Designing a minibinder against a GreA/GreB family elongation factor

The surface covered by the binder ran from a helical stretch of the target, with exposed nonpolar and charged side chains, to a neighbouring patch of strands, loops and a short helix. The target was a GreA/GreB family elongation factor from Pseudomonadota, and the binder had 67 residues in three helices. All structures and binding outcomes here were computed, with no measured affinities behind them.

Target sequence: MKIDKSEILALMIEQLRADLATLEQAVAIARDTATHSDCLGSSKYETMGLEASYLAQGQGTRLLEVERSLEYFKRLTLVEPSSPVISLSSLVLLNNVEGECQLLWLAPEAGGLKIQYGELIITVITPRSPLGRALIGKAEGDGFEITIAGKDRSYEVSAVC

Starting binder: SEELEREDEKGRKRGKRVFERLLRGKSEEEEERFRKEYEEEMIKIFAIYDAEKALYLLLKFIARIIQ

Here is the predicted structure of the unmutated complex.
């Protein structure tokens, strides 16, 4: 299979533009809901009320993140790798011990962005996540573990582009 | 880093608190299903996202599965 990282980059930019439009609409809807606030005595879902406010605040933060992410990728220049070591802009094929494969693009922005590239799904991951932190500095063939909620998860780097 | 791990733990604790509260009133069969789905998704989310985004996505997930 032939991977064209320039094509993937273009798809990431297009997806971020679509995400921005969606988030702008979601933020407008959440703000309209919050301004119609004559909701007295609805205590049975107070946890949901706090959660809804948290989600609305998170959507505004998400909007700013998407804008920053879009600017990052628009200005990114892809260069030929000079090292076999995973770094920013590496595309990593990662296996776990359960046989699941993940195709990950390492970037400082847009963590969680998913791109359909042919039949493949590419997920952006940042070095601020546990998995992204563990990947920086690894190379094809390396194995490692991370621990989440007291559970160990084992991985092997199958390919790096 | 210990700071990032501490933030992850805070997010997981907050998510679990919300999840447990929303489980109240569900049947035992529903509760067992939701707990399994929750655990699987929480681990996946907190592995690949930074703590703040992980908590946000976990809360969205909880709201989606429990309504």
């Amino acid at each position: 299979m032939k991977i064209d990282k320039s094509e993937i980059l273009a798809l990431m930019i297009e997806q971020l533009r679509a995400d921005l439009a969606t988030l702008e609409q979601a933020v407008a809807i959440a703000r309209d809901t919050a301004t119609h606030s004559d909701c007295l005595g609805s205590s049975k879902y107070e946890t949901m009320g706090l959660e809804a406010s948290y989600l609305a605040q998170g959507q505004g933060t998400r909007l700013l993140e998407v804008e920053r992410s879009l600017e990052y990728f628009k200005r990114l220049t892809l260069v030929e790798p000079s090292s076999p070591v995973i770094s920013l802009s590496s595309l990593v094929l990662l296996n776990n011990v359960e046989g699941e494969c993940q195709l990950l693009w390492l970037a400082p922005e847009a963590g969680g962005l998913k791109i359909q590239y042919g039949e493949l799904i590419i997920t952006v991951i940042t070095p601020r996540s546990p998995l992204g932190r563990a990947l920086i500095g690894k190379a094809e063939g390396d194995g490692f573990e991370i621990t989440i909620a007291g559970k160990d998860r084992s991985y092997e780097v199958s390919a790096v582009c | 880093s210990e700071e990032l791990e501490r933030e992850d733990e805070k997010g997981r604790k907050r998510g679990k608190r919300v999840f447990e509260r929303l489980l109240r009133g569900k049947s035992e069969e529903e509760e067992e299903r939701f707990r399994k789905e929750y655990e699987e998704e929480m681990i996946k989310i907190f592995a690949i996202y930074d703590a703040e985004k992980a908590l946000y996505l976990l809360l969205k997930f909880i709201a989606r599965i429990i309504q």

Each trial made one change to the working design, the best version so far, and was compared with it. A change was carried forward only where stated.

1. Lys53→Ser shortened a residue in the binder's third helix that hydrogen-bonded to the backbone of target Gly111. Predicted affinity was about the same. Serine kept that bond and lay against Gly111, though the binder sat differently, so the bond apparently did not require lysine.

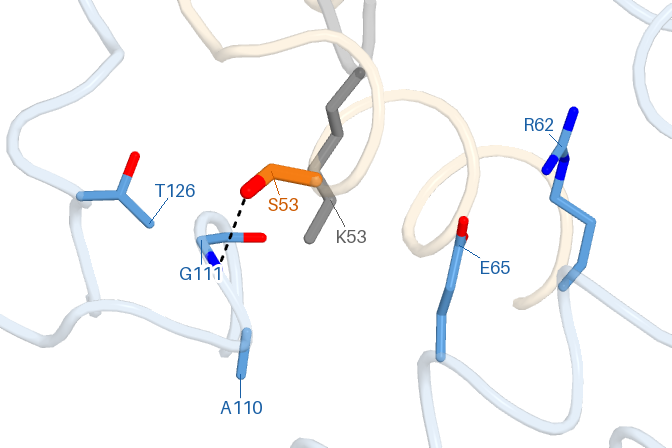
Lys53→Ser near target Arg62, Glu65 and Gly111, with the old side chain gray, the new one orange and target residues blue. Each close-up shows one of several predicted models, with close polar atoms joined by dashes; the description keeps to bonds found in a majority of the models.

2. Leu4→Phe replaced a first-helix residue that rested on target Arg133. Predicted affinity was far lower, and the binder had no reliable placement. The rigid ring may not have fitted where leucine did.

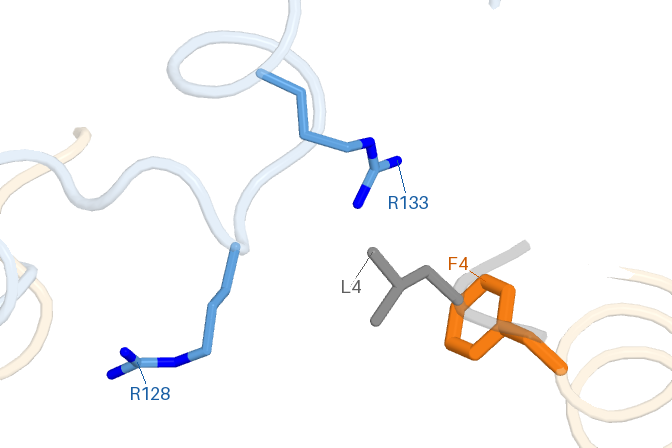
Leu4→Phe, overlaid on the earlier pose, beside target Arg128 and Arg133.

3. Phe46→Arg put a charge in the second helix, where phenylalanine only grazed target Pro130 and Ile148. The variant scored far below the working design, with no dependable binding mode. Such light contacts hardly explained this; the ring may have supported the binder's own fold.

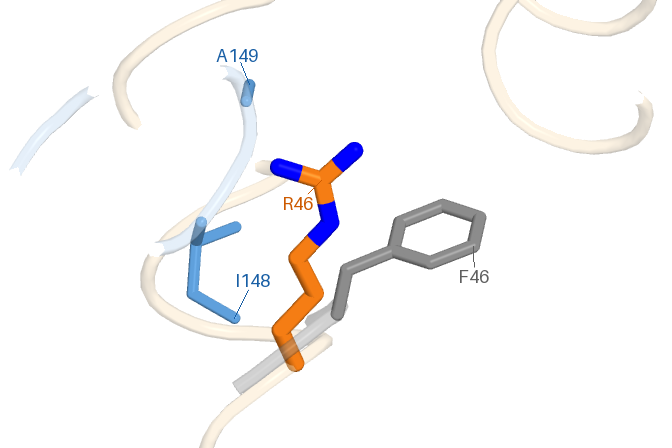
Phe46→Arg, overlaid on the earlier pose, near target Ile148 and Ala149.

4. Phe46→Tyr added just a hydroxyl to the same ring near target Pro130 and Ile148. This was predicted to be very harmful, and the docking was again uncertain. The site perhaps had no room or partner for a polar group.

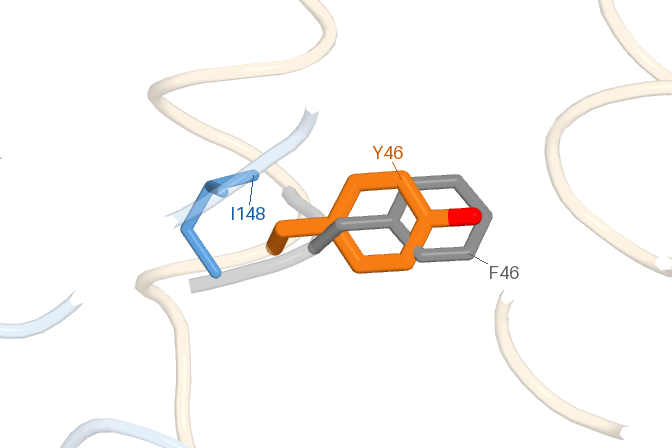
Phe46→Tyr, overlaid on the earlier pose, beside target Ile148.

5. Ile48→Leu moved a branch point at the end of the second helix, where isoleucine packed against target Ile125 and its backbone hydrogen-bonded to Ser129. Predicted affinity was far higher, and the change was kept. Leucine only brushed target Gln102, Ile125, Ser129 and Leu131. However, binder Glu52 gained a salt bridge to target Arg62, and binder Lys53 settled against target Arg62 and Glu65. The benefit probably came from reseating the third helix.

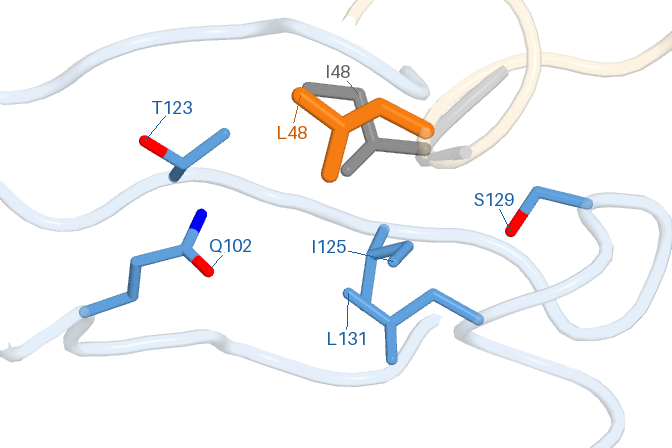
Ile48→Leu among target Gln102, Ile125, Ser129 and Leu131.

6. Leu55→Trp enlarged a third-helix residue that lay against target Tyr54. It scored far below the working design. Tryptophan found no lasting contact, and although the bond from binder Leu48's backbone to target Ser129 returned, binder Arg14 and Val18 left target Glu51 and binder Glu52 lost target Arg62. The bulky double ring may have pushed the helices out of place.

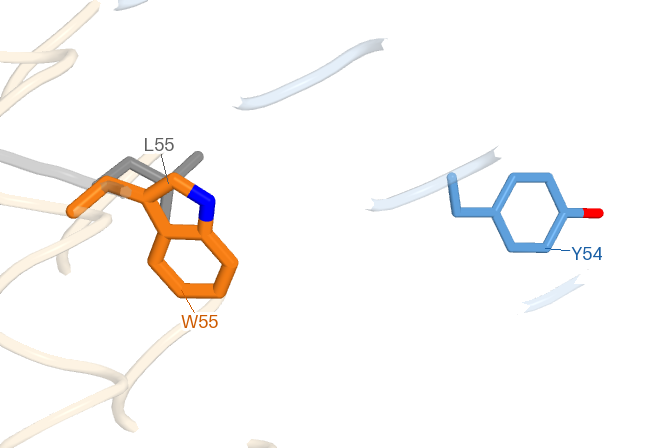
Leu55→Trp beside target Tyr54.

7. Ala47→Ile enlarged a second-helix residue that touched target Ile148 and made a backbone-to-backbone hydrogen bond with Leu131. The change was predicted to be helpful and joined the working design. Isoleucine kept both interactions and also packed against target Leu131 and Arg153. A branched side chain likely filled space that alanine left open, outweighing contacts lost by binder Arg12, Ile43 and Leu55.

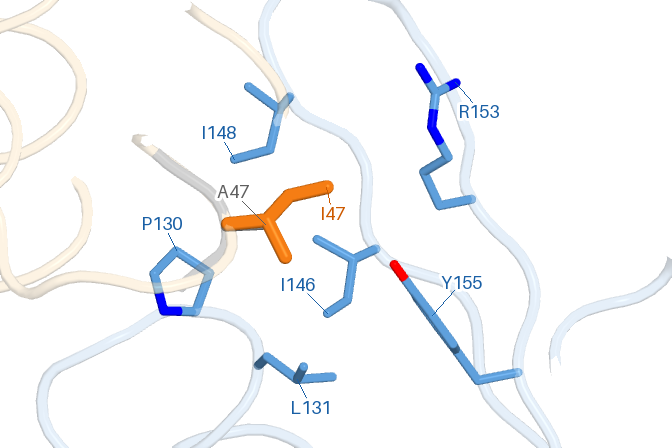
Ala47→Ile among target Leu131, Ile148 and Arg153.

8. Glu52→Asp shortened the third-helix acid that paired with target Arg62. Predicted affinity was lower. Aspartate lost the salt bridge and sat near the like charge of target Glu65, while binder Lys53 stopped packing on that glutamate. The charge alone seemed insufficient without glutamate's reach.

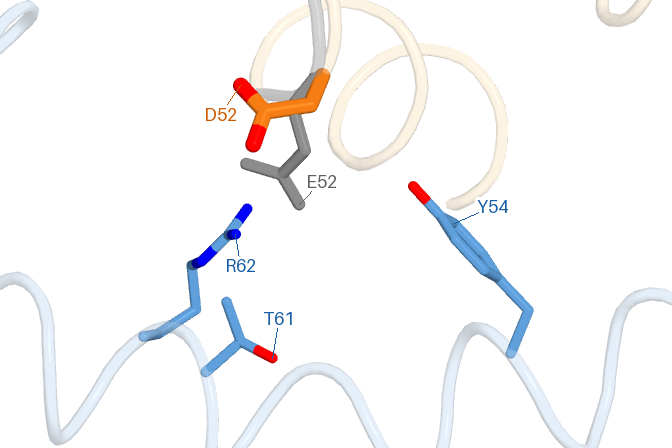
Glu52→Asp near target Tyr54, Thr61 and Arg62.

9. Ile43→Leu reshaped a second-helix residue lying against target Lys151 and Arg153. It was predicted to be harmless but no gain, so isoleucine stayed. Leucine moved onto target Ile148, perhaps offsetting the loss of contacts from binder Arg14, Arg21 and Met42 to target Glu51, Met48 and Ala149, respectively.

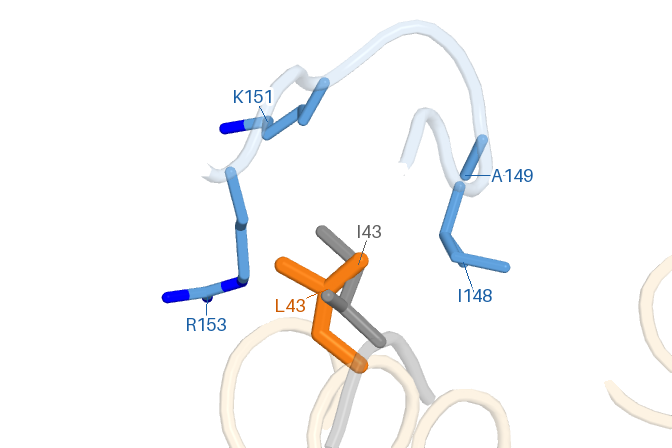
Ile43→Leu near target Ile148, Lys151 and Arg153.

10. Ile47→Thr placed a smaller, more polar residue where isoleucine met target Leu131, Ile148 and Arg153. The variant scored level with the working design, which kept isoleucine. Threonine retained the backbone bond and packing with target Leu131, while binder Arg12 and Ile43 regained target Ala149 and Ile148, respectively. Both side chains branch next to the backbone, a shape that may have mattered more than isoleucine's extra reach.

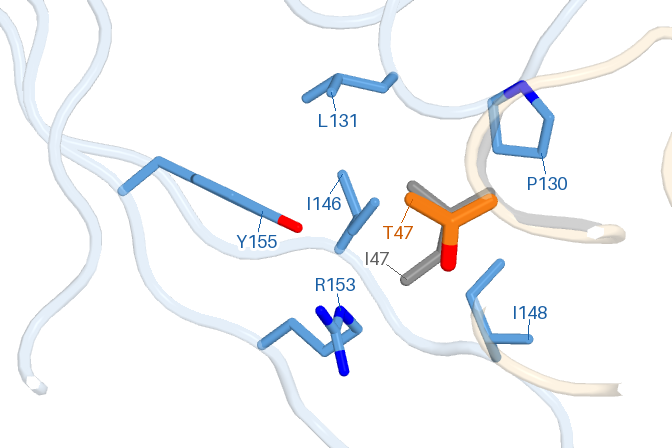
Ile47→Thr among target Leu131, Ile148 and Arg153.

11. Tyr56→Ala removed a third-helix ring that lay across target Tyr54, Leu55, Gly58 and Arg62. Predicted affinity was much lower. Alanine made no persistent contact, and the binder's first helix lost interactions with target Glu51 and Met48, despite small gains elsewhere. The ring had probably anchored the binder over the space left by the target's glycine.

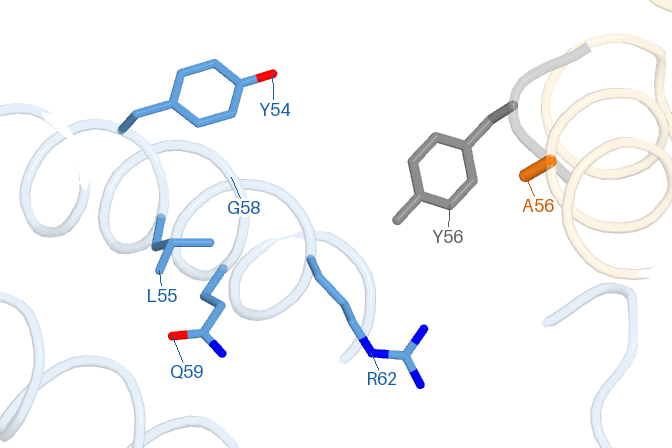
Tyr56→Ala facing target Tyr54, Leu55, Gly58 and Arg62.

12. Met42→Arg introduced a charge where the second helix rested on target Ala149. The change was predicted to be very harmful. Arginine scarcely reached Ala149, and binder Arg21 lost its bond to the backbone of target Met48, although binder Arg14 and Leu55 picked up target Tyr54. A charged group likely suited this nonpolar spot poorly.

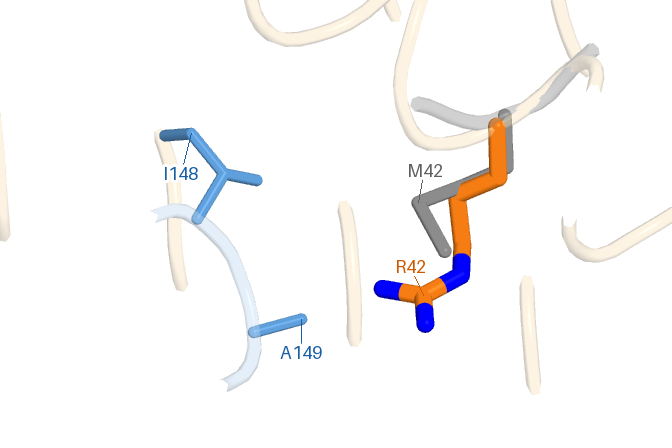
Met42→Arg beside target Ile148 and Ala149.

13. Glu39→Pro altered a second-helix residue in faint contact with target Ala149 and Lys151. It scored far below the working design, and no clear pose emerged. Proline lacks the backbone hydrogen that a helix needs and may have distorted this one, though losing the acid could also have mattered.

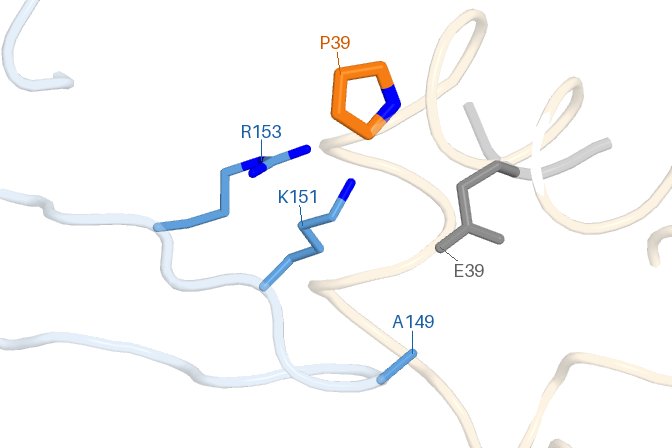
Glu39→Pro, overlaid on the earlier pose, near target Ala149, Lys151 and Arg153.

14. Glu52→Val swapped the salt-bridge partner of target Arg62 for a short nonpolar residue. Predicted affinity was far lower, with the binder's position left in doubt. Valine cannot pair with arginine and is a poor helix former, either of which could have contributed.

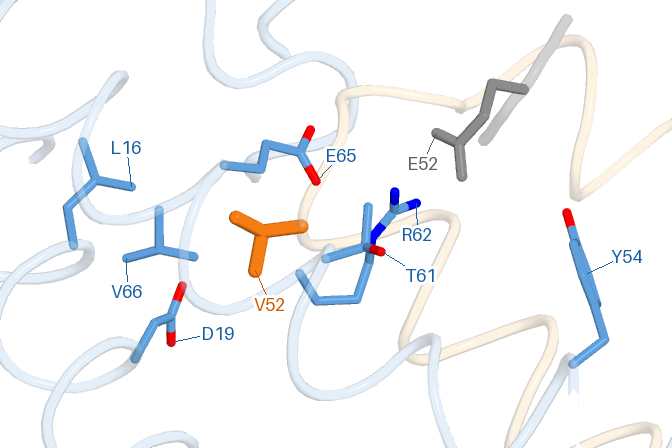
Glu52→Val, overlaid on the earlier pose, near target Thr61, Arg62 and Glu65.

15. Phe46→Asn put a small amide in place of the ring that skimmed target Pro130 and Ile148. The variant scored far below the working design and had no trustworthy placement. Arginine, tyrosine and asparagine all added polarity, suggesting that the position needed a wholly nonpolar side chain.

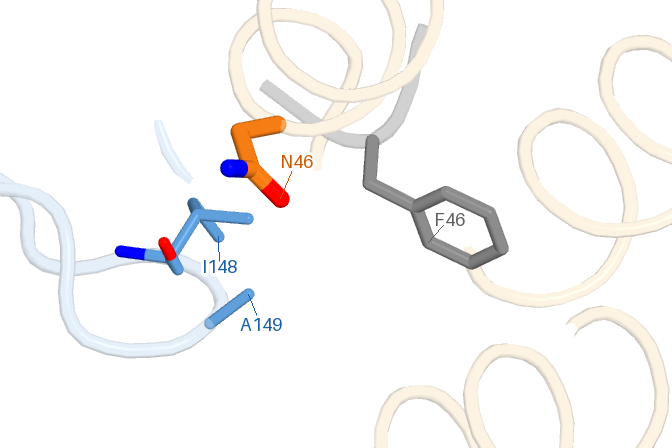
Phe46→Asn, overlaid on the earlier pose, near target Ile148 and Ala149.

16. Leu55→Tyr introduced a ring at a binder position that by then only grazed target Tyr54. Predicted affinity was essentially unchanged, and leucine stayed. Tyrosine packed against target Tyr54 and binder Leu48 reached target Thr123, but binder Arg14 lost its salt bridge to target Glu51. A single ring seemed to fit where tryptophan had not.

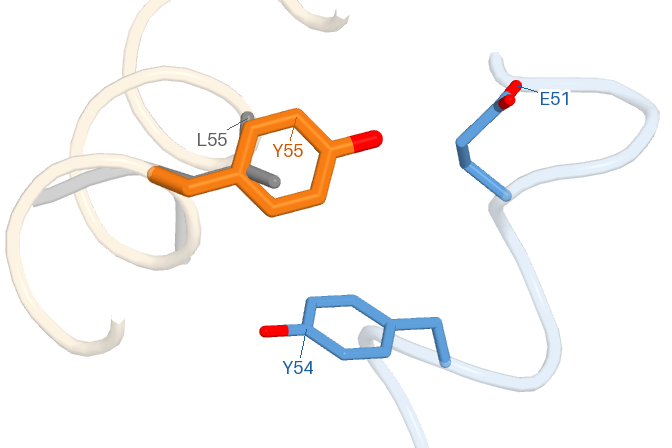
Leu55→Tyr beside target Glu51 and Tyr54.

17. Glu39→Tyr exchanged the acid at the edge of target Ala149 and Lys151 for an aromatic ring. This was predicted to be very harmful, and the complex could not be modelled with confidence. Because tyrosine fared like proline, helix breaking was unlikely to be the whole story. Glutamate may have stabilised the binder or complemented nearby positive charge on the target, but its sparse contacts did not settle this.

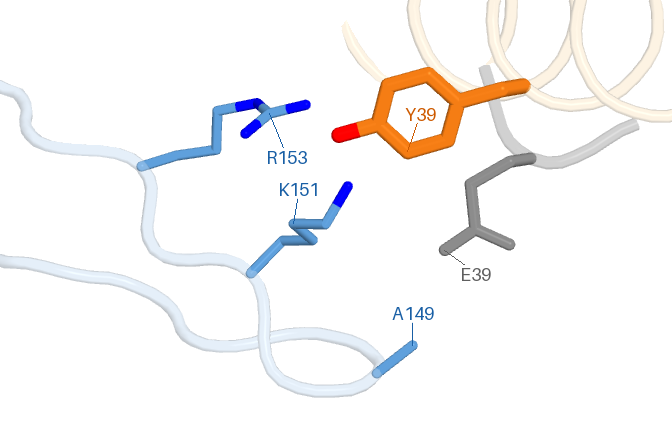
Glu39→Tyr, overlaid on the earlier pose, near target Ala149, Lys151 and Arg153.

The best design carried Ile48→Leu and Ala47→Ile. Its predicted affinity was far higher than that of the starting binder, and its interface was modelled with confidence.

Final binder: SEELEREDEKGRKRGKRVFERLLRGKSEEEEERFRKEYEEEMIKIFILYDAEKALYLLLKFIARIIQ

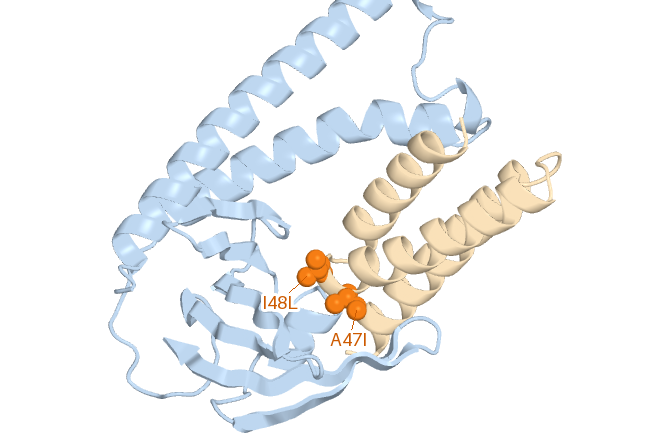
The whole final complex, with the target pale blue, the binder pale orange and the side chains that differ from the start as orange spheres.

On the target's helical face, the predictions favored a broad ring, binder Tyr56, over target Tyr54, Leu55, Gly58 and Arg62, and a long acid, binder Glu52, reaching target Arg62. Binder Leu22, Leu59, Ile62 and Ala63 covered target Met48, though none was varied. On the neighbouring patch, they favored isoleucine or threonine at binder position 47, with its backbone bonded to target Leu131, and methionine at 42 against target Ala149. Leucine was preferred to isoleucine at binder position 48, apparently for how it seated the third helix.

Binder positions 43, 53 and 55 each tolerated an alternative, whereas Phe46 and Glu39 were best left alone despite their light contacts. The predictions argued against polar groups at binder position 46, arginine at 42, proline or tyrosine at 39, phenylalanine at 4, tryptophan at 55, and shortening the side chain at 52 or 56.